# Design review: a minibinder against a Bacillota DUF1653 protein

The target is a DUF1653 domain-containing protein from Bacillota.

Target sequence: MARIRIIKKNDEFNSEYDIGDIFEITGTWYGGVHITGKSGIPVSLDKDEYMELDTEPEPDDEENKEPDEENAEPGGETAGEKTGERAPKRDIRAGDIVRHFKREWVSQETSEYLYKVLAFAQHTETGERLVIYQALYAPFKICARPYAMFMSLVDREKYPDVKQTYRFEKLEV

The starting design is a helical minibinder of 70 residues: GEKQLERIVYRNFEKMARSKNEKDMIFFYLILKEHYPKEIVTKQIYEFKREKPKLYESSAKKYFEELLSQ

Predicted structure:
């Protein structure tokens, strides 16, 4: 994983990082990199605040996937009967950013079809499990969708050219 | 203290307002919404608008207004 050492503080009083600290890079922005600060608050470092360190080999994406993600499916369907292939990792949690498959058809310069997962809820009258999520594009609508629908595969008969496997997939930031 | 926190918030507004793409704007918007007291964020939006009106009127204006509507 790529790592940096803090060599300068442009935010002199920010307690989230100190000179000499080592952080892992969690993402990029136009002026440098993001890190997770000491208390868990994201910090956006300017390029002059850090030096990149020699990194260990990056993990292989295929080897990071877990084999059993589908065995908790609410619809009763098994991954073995649908395919012999293991599905992508599905540990979507509150706070994660996800993309809807229709994002493939819009400019990647916008936040259209990006959402933040806010919570997992239970409908008090029906018992139905819901995903509560918020659009990251105007008007920032808060939505609820049945968990099974949120976690479901893209309909390949309707959308044969979509490259994304699931209707919503976790965005690594 | 409070002055240090106000400075950090103000600098994040500068980064948000200077962003060239929506991904960066949203990242700063979420940091400001989720990790800083609303009273400080609101105060600093008004200060930013007064001191840097052209940056306030940038493509990030919708995010400044969304933070005020919280």
């Amino acid at each position: 994983m790529a790592r940096i050492r803090i060599i300068k503080k442009n935010d002199e009083f920010n307690s989230e990082y100190d000179i000499g600290d080592i952080f892992e890079i969690t993402g990029t922005w136009y002026g440098g990199v993001h890190i997770t600060g000491k208390s868990g608050i994201p910090v956006s470092l300017d390029k002059d605040e850090y030096m990149e360190l020699d990194t260990e080999p990056e993990p292989d994406d295929e080897e990071n996937k877990e084999p059993d993600e589908e065995n908790a499916e609410p619809g009763g369907e098994t991954a073995g009967e649908k395919t012999g292939e293991r599905a992508p990792k599905r540990d979507i949690r509150a706070g994660d950013i996800v993309r809807h498959f229709k994002r493939e058809w819009v400019s990647q310069e916008t936040s259209e079809y990006l959402y933040k997962v806010l919570a997992f809820a239970q409908h008090t009258e029906t018992g139905e499990r819901l995903v509560i999520y918020q659009a990251l594009y105007a008007p920032f609508k808060i939505c609820a969708r049945p968990y099974a629908m949120f976690m479901s595969l893209v309909d390949r008969e309707k959308y044969p050219d979509v490259k994304q496997t699931y209707r919503f997939e976790k965005l690594e930031v | 203290g409070e002055k240090q926190l106000e400075r950090i918030v103000y600098r994040n507004f500068e980064k948000m307002a200077r962003s060239k793409n929506e991904k960066d704007m949203i990242f700063f918007y979420l940091i400001l919404k989720e990790h800083y007291p609303k009273e400080i964020v609101t105060k600093q939006i008004y200060e930013f608008k007064r001191e840097k009106p052209k940056l306030y009127e940038s493509s990030a204006k919708k995010y400044f207004e969304e933070l005020l509507s919280q």

The site on the target combines strand residues, including Thr28, His34, Ile41, Pro42, Ser44 and Asp46, with loops carrying Asn10 to Asn14, Trp29 and Tyr30. The binder meets it mainly through helices 1 and 2.

All structures and outcomes here are computed, and none has been measured. Each variant is built on and compared with the reference, meaning the best design so far, initially the starting design.

## 1. D24S+F28W

Predicted binding after D24S+F28W is far worse than that of the reference. Binder Asp24 lies against target Trp29 and Tyr30 and hydrogen-bonds to the Tyr30 backbone, while binder Phe28 rests on target Trp29 and Ser44. The variant cannot be placed reliably. Serine may be too short for the bond, or tryptophan too bulky, but the pair does not separate these possibilities.

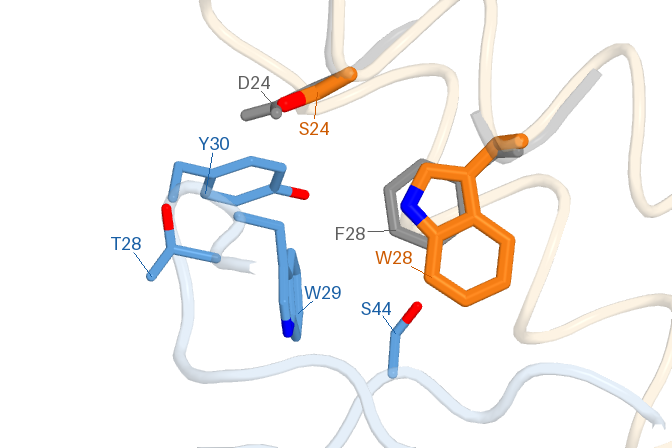
D24S+F28W laid onto the reference pose near target Thr28, Trp29, Tyr30 and Ser44, with old side chains gray, new ones orange and target residues blue. These views use one predicted model apiece and draw its polar contacts as dashes; the text counts only contacts that most of the models share.

## 2. Q4S+H35Y

The binder with Q4S+H35Y is predicted to outbind the reference. In helix 1, Ser4 gives up most of the contact Gln4 makes with target Phe13. In helix 2, Tyr35 sits on target Ile41 and Pro42, as histidine does. Binder Arg11 also loses its salt bridge to target Asp46. The larger ring may cover the nonpolar patch better, though neither change is isolated. Both carry forward.

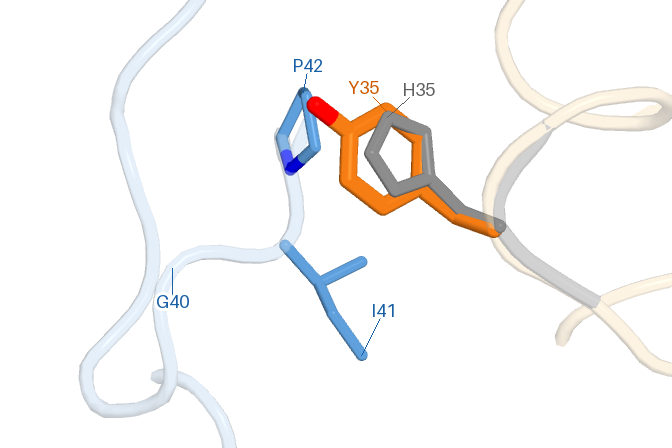
H35Y beside target Gly40, Ile41 and Pro42, with the old binder laid onto the new pose.

## 3. S19F

With S19F, the modelled affinity for the target falls. Ser19, in a binder loop, touches target Tyr30. Phenylalanine reaches both Trp29 and Tyr30, but binder Lys15 loses its backbone hydrogen bond to Tyr30. The added aromatic contact seems to come at the expense of a more useful polar arrangement, and Ser19 stays.

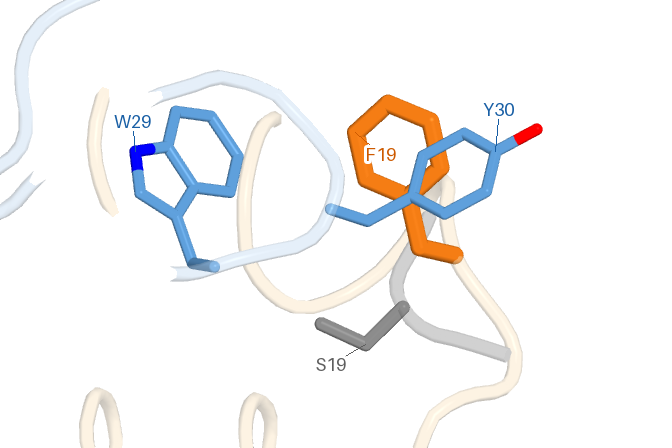
S19F beside target Trp29 and Tyr30, with the old binder laid onto the new pose.

## 4. E14L

For E14L, the computed call is far worse. Glu14, in binder helix 1, only grazes target Tyr30, yet the leucine variant has no dependable binding mode. The change removes a charge and adds a hydrophobic group, but the contacts do not explain so large a loss.

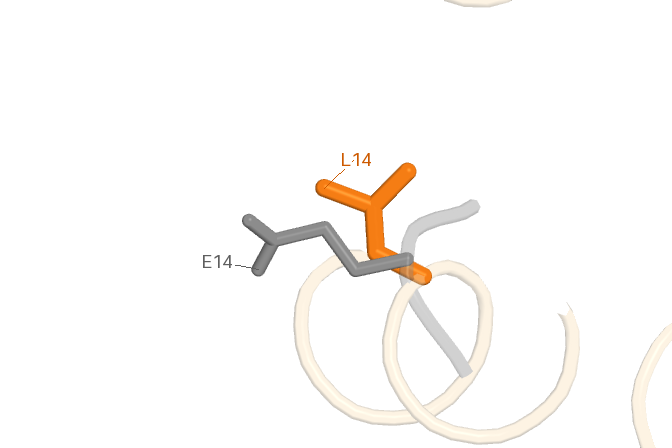
E14L laid onto the reference pose, with no target residue close enough to draw.

## 5. K15R+D24H

Binding after K15R+D24H is expected to be much weaker than that of the reference. Binder Lys15 lies along target Trp29 and makes backbone hydrogen bonds involving target Tyr30 and Ser44, while binder Asp24 holds the same aromatic loop. No convincing complex emerges. Arginine keeps the positive charge, but its broader head, or the histidine ring replacing a carboxylate, may upset the bonding geometry.

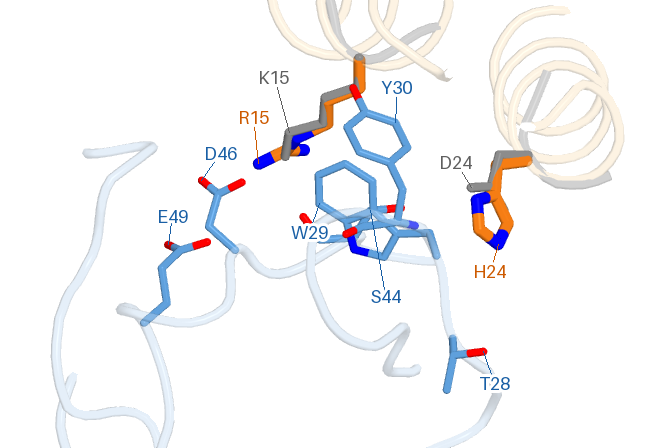
K15R+D24H laid onto the reference pose near target Trp29, Tyr30, Ser44 and Asp46.

## 6. S4I+K15I

The binder with S4I+K15I underperforms the reference by a wide predicted margin. Its position on the target becomes uncertain. Binder Ser4 hardly reaches target Phe13, whereas Lys15 engages target Trp29, Tyr30 and Ser44. Short, branched isoleucine has no amine to donate a hydrogen bond, which makes K15I the likelier cause, although it is not tested alone.

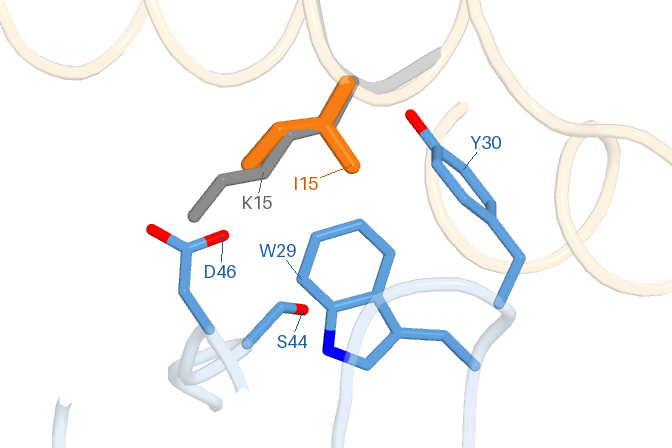
K15I laid onto the reference pose near target Trp29, Tyr30, Ser44 and Asp46.

## 7. F27E

With F27E, predicted affinity falls steeply. Phe27, in binder helix 2, presses against target His34, and the glutamate variant finds no well-defined placement. This single change suggests that the position needs a ring's broad packing surface, which a flexible, charged side chain cannot supply.

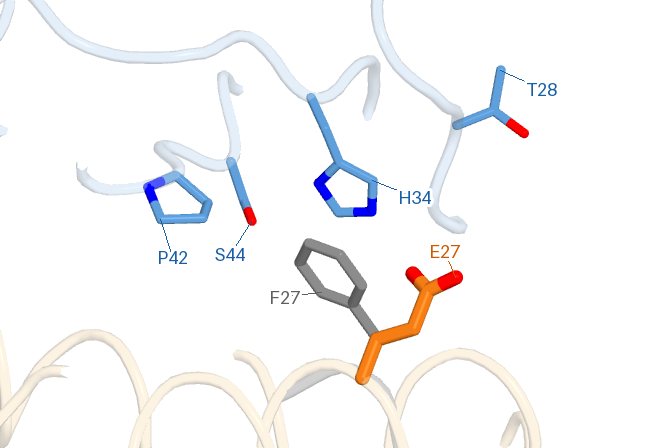
F27E laid onto the reference pose near target Thr28, His34, Pro42 and Ser44.

## 8. F27T+F28W

For F27T+F28W, the predicted verdict is far worse. In the reference, these adjacent binder rings cover target His34, Trp29 and Ser44. The variant's docking is too uncertain to assign contacts. Threonine removes one ring and tryptophan enlarges the other, so lost packing, crowding or both could be responsible.

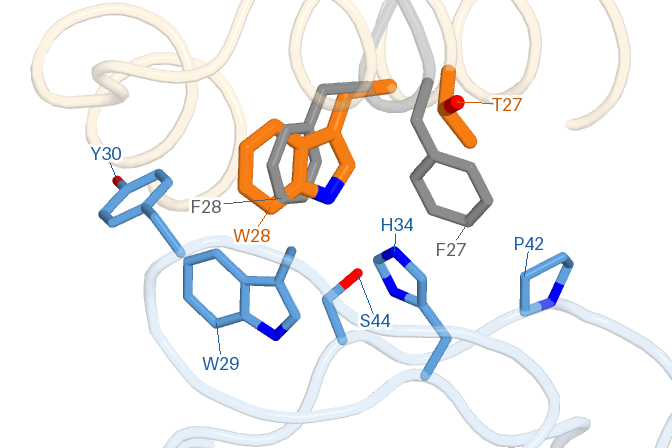
F27T+F28W laid onto the reference pose near target Trp29, His34, Pro42 and Ser44.

## 9. R11P+F28Y

Modelled binding after R11P+F28Y is far poorer than that of the reference. Binder Arg11 hydrogen-bonds to the backbone of target Asn10 and leans on Asp11, while binder Phe28 meets target Trp29 and Ser44. The variant has no trustworthy pose. Proline may distort helix 1, and the tyrosine hydroxyl may fit badly, but their effects cannot be told apart.

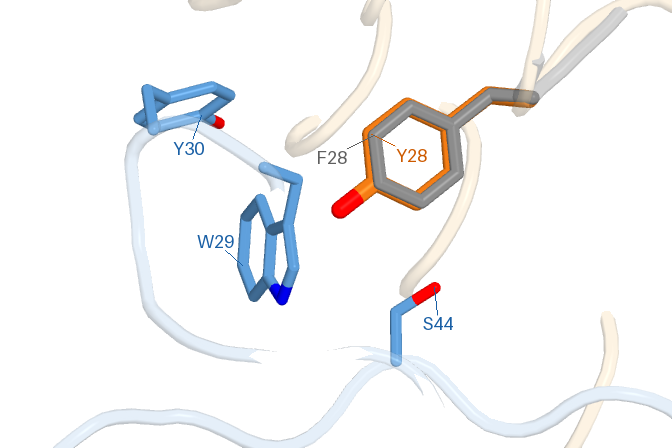
F28Y laid onto the reference pose near target Trp29, Tyr30 and Ser44.

## 10. L30E

The binder with L30E is computed to outbind the reference. Neither leucine nor glutamate at this helix 2 position keeps a consistent contact with the target, so direct interactions do not explain the gain. Glutamate may simply be better suited to facing solvent. The change joins Q4S+H35Y in the reference.

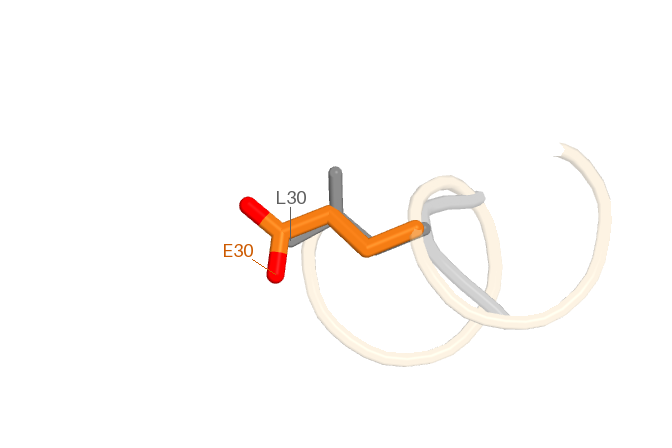
L30E, with no target residue close enough to draw.

## 11. Y36F

With Y36F, the expected affinity falls. Tyr36, in a binder loop, only brushes target Ile41, and phenylalanine does the same. The missing hydroxyl might support the binder's own structure or solvation, but the target contacts offer no explanation. Tyr36 stays.

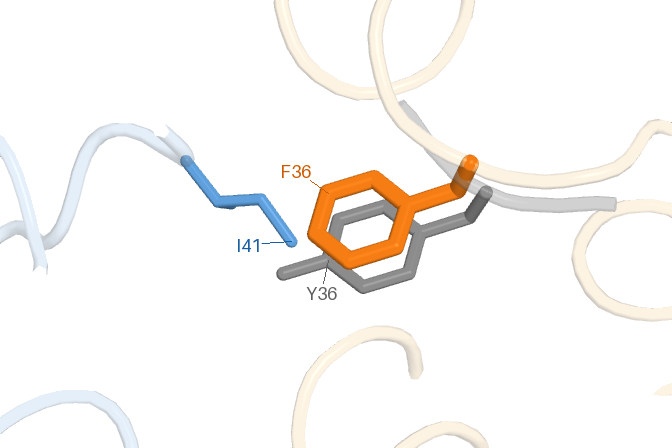
Y36F beside target Ile41.

## 12. F27E

For F27E, now in a binder carrying Glu30, the computed call is again far worse. The contact between binder Phe27 and target His34 disappears, and the binder adopts a different pose with Glu27 against target Phe140. A large loss in both backgrounds strengthens the inference that the ring helps seat helix 2.

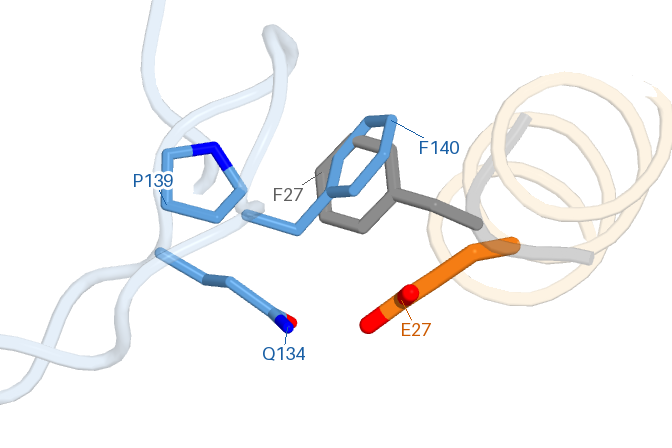
F27E near target Gln134, Pro139 and Phe140, with the old binder laid onto the new pose.

## 13. Y35N

Binding after Y35N is predicted to be far worse than that of the reference. Binder Tyr35 spans target Ile41 and Pro42, whereas asparagine retains only Ile41, and the pose shifts. A small polar amide probably covers this nonpolar patch poorly. That agrees with variant 2, without proving that H35Y alone produces the gain there.

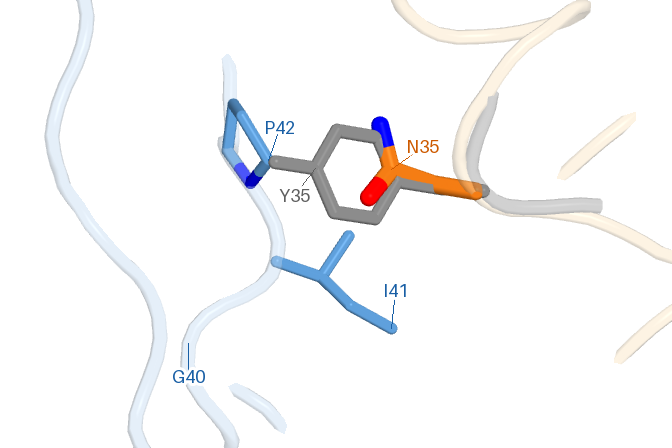
Y35N beside target Gly40, Ile41 and Pro42.

## 14. S4E

The binder with S4E roughly matches the reference in predicted binding. The longer glutamate restores packing against target Phe13, which serine scarcely touches, and the pose moves. Added contact at this end of helix 1 appears to bring no net benefit, and the reference keeps Ser4.

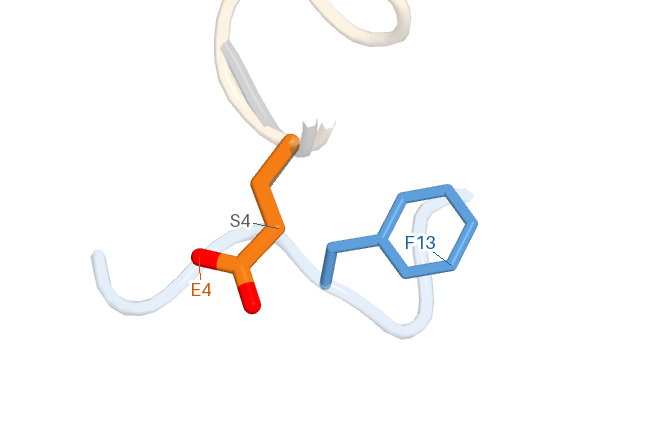
S4E beside target Phe13, with the old binder laid onto the new pose.

## 15. F27Y+I31V

With F27Y+I31V, modelled affinity rises. Binder Tyr27 keeps a ring against target His34, and the smaller Val31 preserves isoleucine's contact with target Pro42. Elsewhere, binder Arg11 loses a salt bridge to target Asp11, and binder Asp24 stops packing against target Tyr30 while retaining its hydrogen bond. These conservative changes may let helix 2 settle better, though neither can be credited alone. Both carry forward.

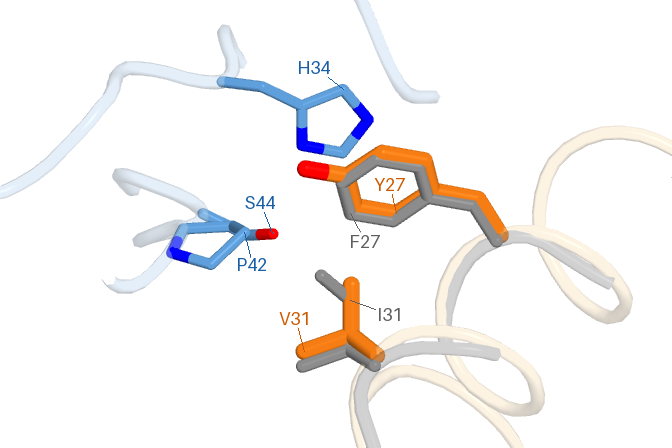
F27Y+I31V beside target His34, Pro42 and Ser44.

## 16. R11Y+D24N

For R11Y+D24N, the predicted call is far worse. In this reference, binder Arg11 contacts target Asn10 and Asp11 and forms a salt bridge with Asp46. Binder Asp24 touches target Trp29 and bonds to the Tyr30 backbone. The variant yields no reliable complex. Tyrosine cannot replace the salt bridge, and asparagine is a weaker hydrogen-bond acceptor than aspartate, so either change could matter. Neither is kept.

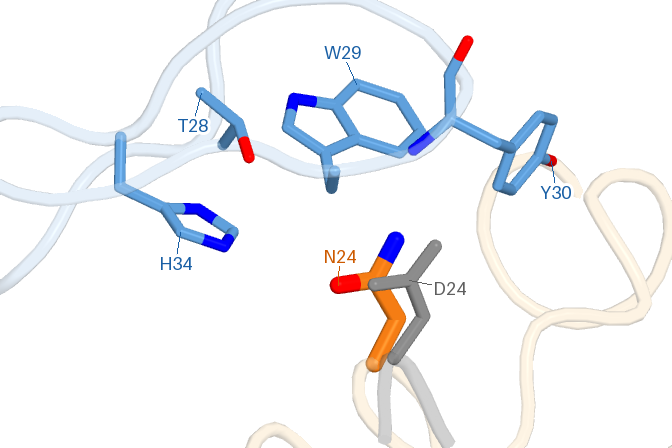
D24N laid onto the reference pose near target Thr28, Trp29, Tyr30 and His34.

## The resulting design

The best design is variant 15, which carries Q4S+F27Y+L30E+I31V+H35Y and is predicted to bind far better than the start, with a confidently modelled interface.

Final sequence: GEKSLERIVYRNFEKMARSKNEKDMIYFYEVLKEYYPKEIVTKQIYEFKREKPKLYESSAKKYFEELLSQ

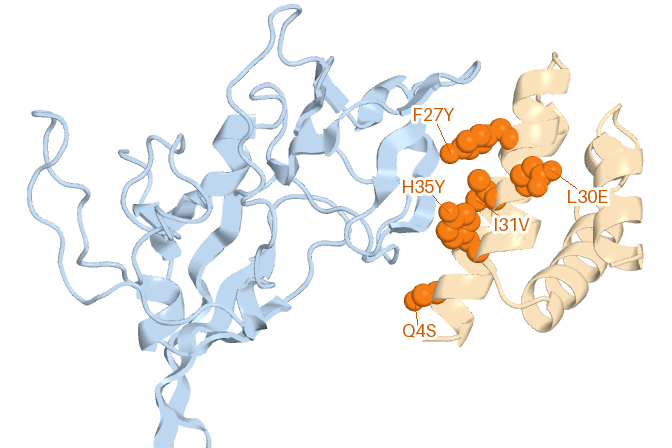
The whole final complex, with the target pale blue, the binder pale orange and side chains that differ from the start as orange spheres.

## What this target wants

The predictions favor an aromatic and aliphatic face on binder helix 2: a ring at position 27 against target His34, phenylalanine at 28 against Trp29 and Ser44, a compact hydrophobic residue at 31 against Pro42, and tyrosine at 35 across Ile41 and Pro42. Evidence is clearest at 27 and 35, where single changes that remove the ring cause large predicted losses.

They also favor keeping the binder's polar anchors: Arg11 near target Asp11 and Asp46, and Lys15 and Asp24 at the target's Trp29 and Tyr30 loop. These positions, like Phe28, are changed only in pairs, so their individual importance is inferred from contacts.

At the binder's margins, position 4 accepts serine or glutamate, and glutamate is preferred to leucine at 30. Light contact does not make a position safe to alter, as Glu14 and Tyr36 show. Overall, the predictions favor avoiding more hydrophobic replacements at those two positions, a bulky ring at 19, disruption of the polar anchors, and small polar or acidic side chains in place of the rings at 27 and 35.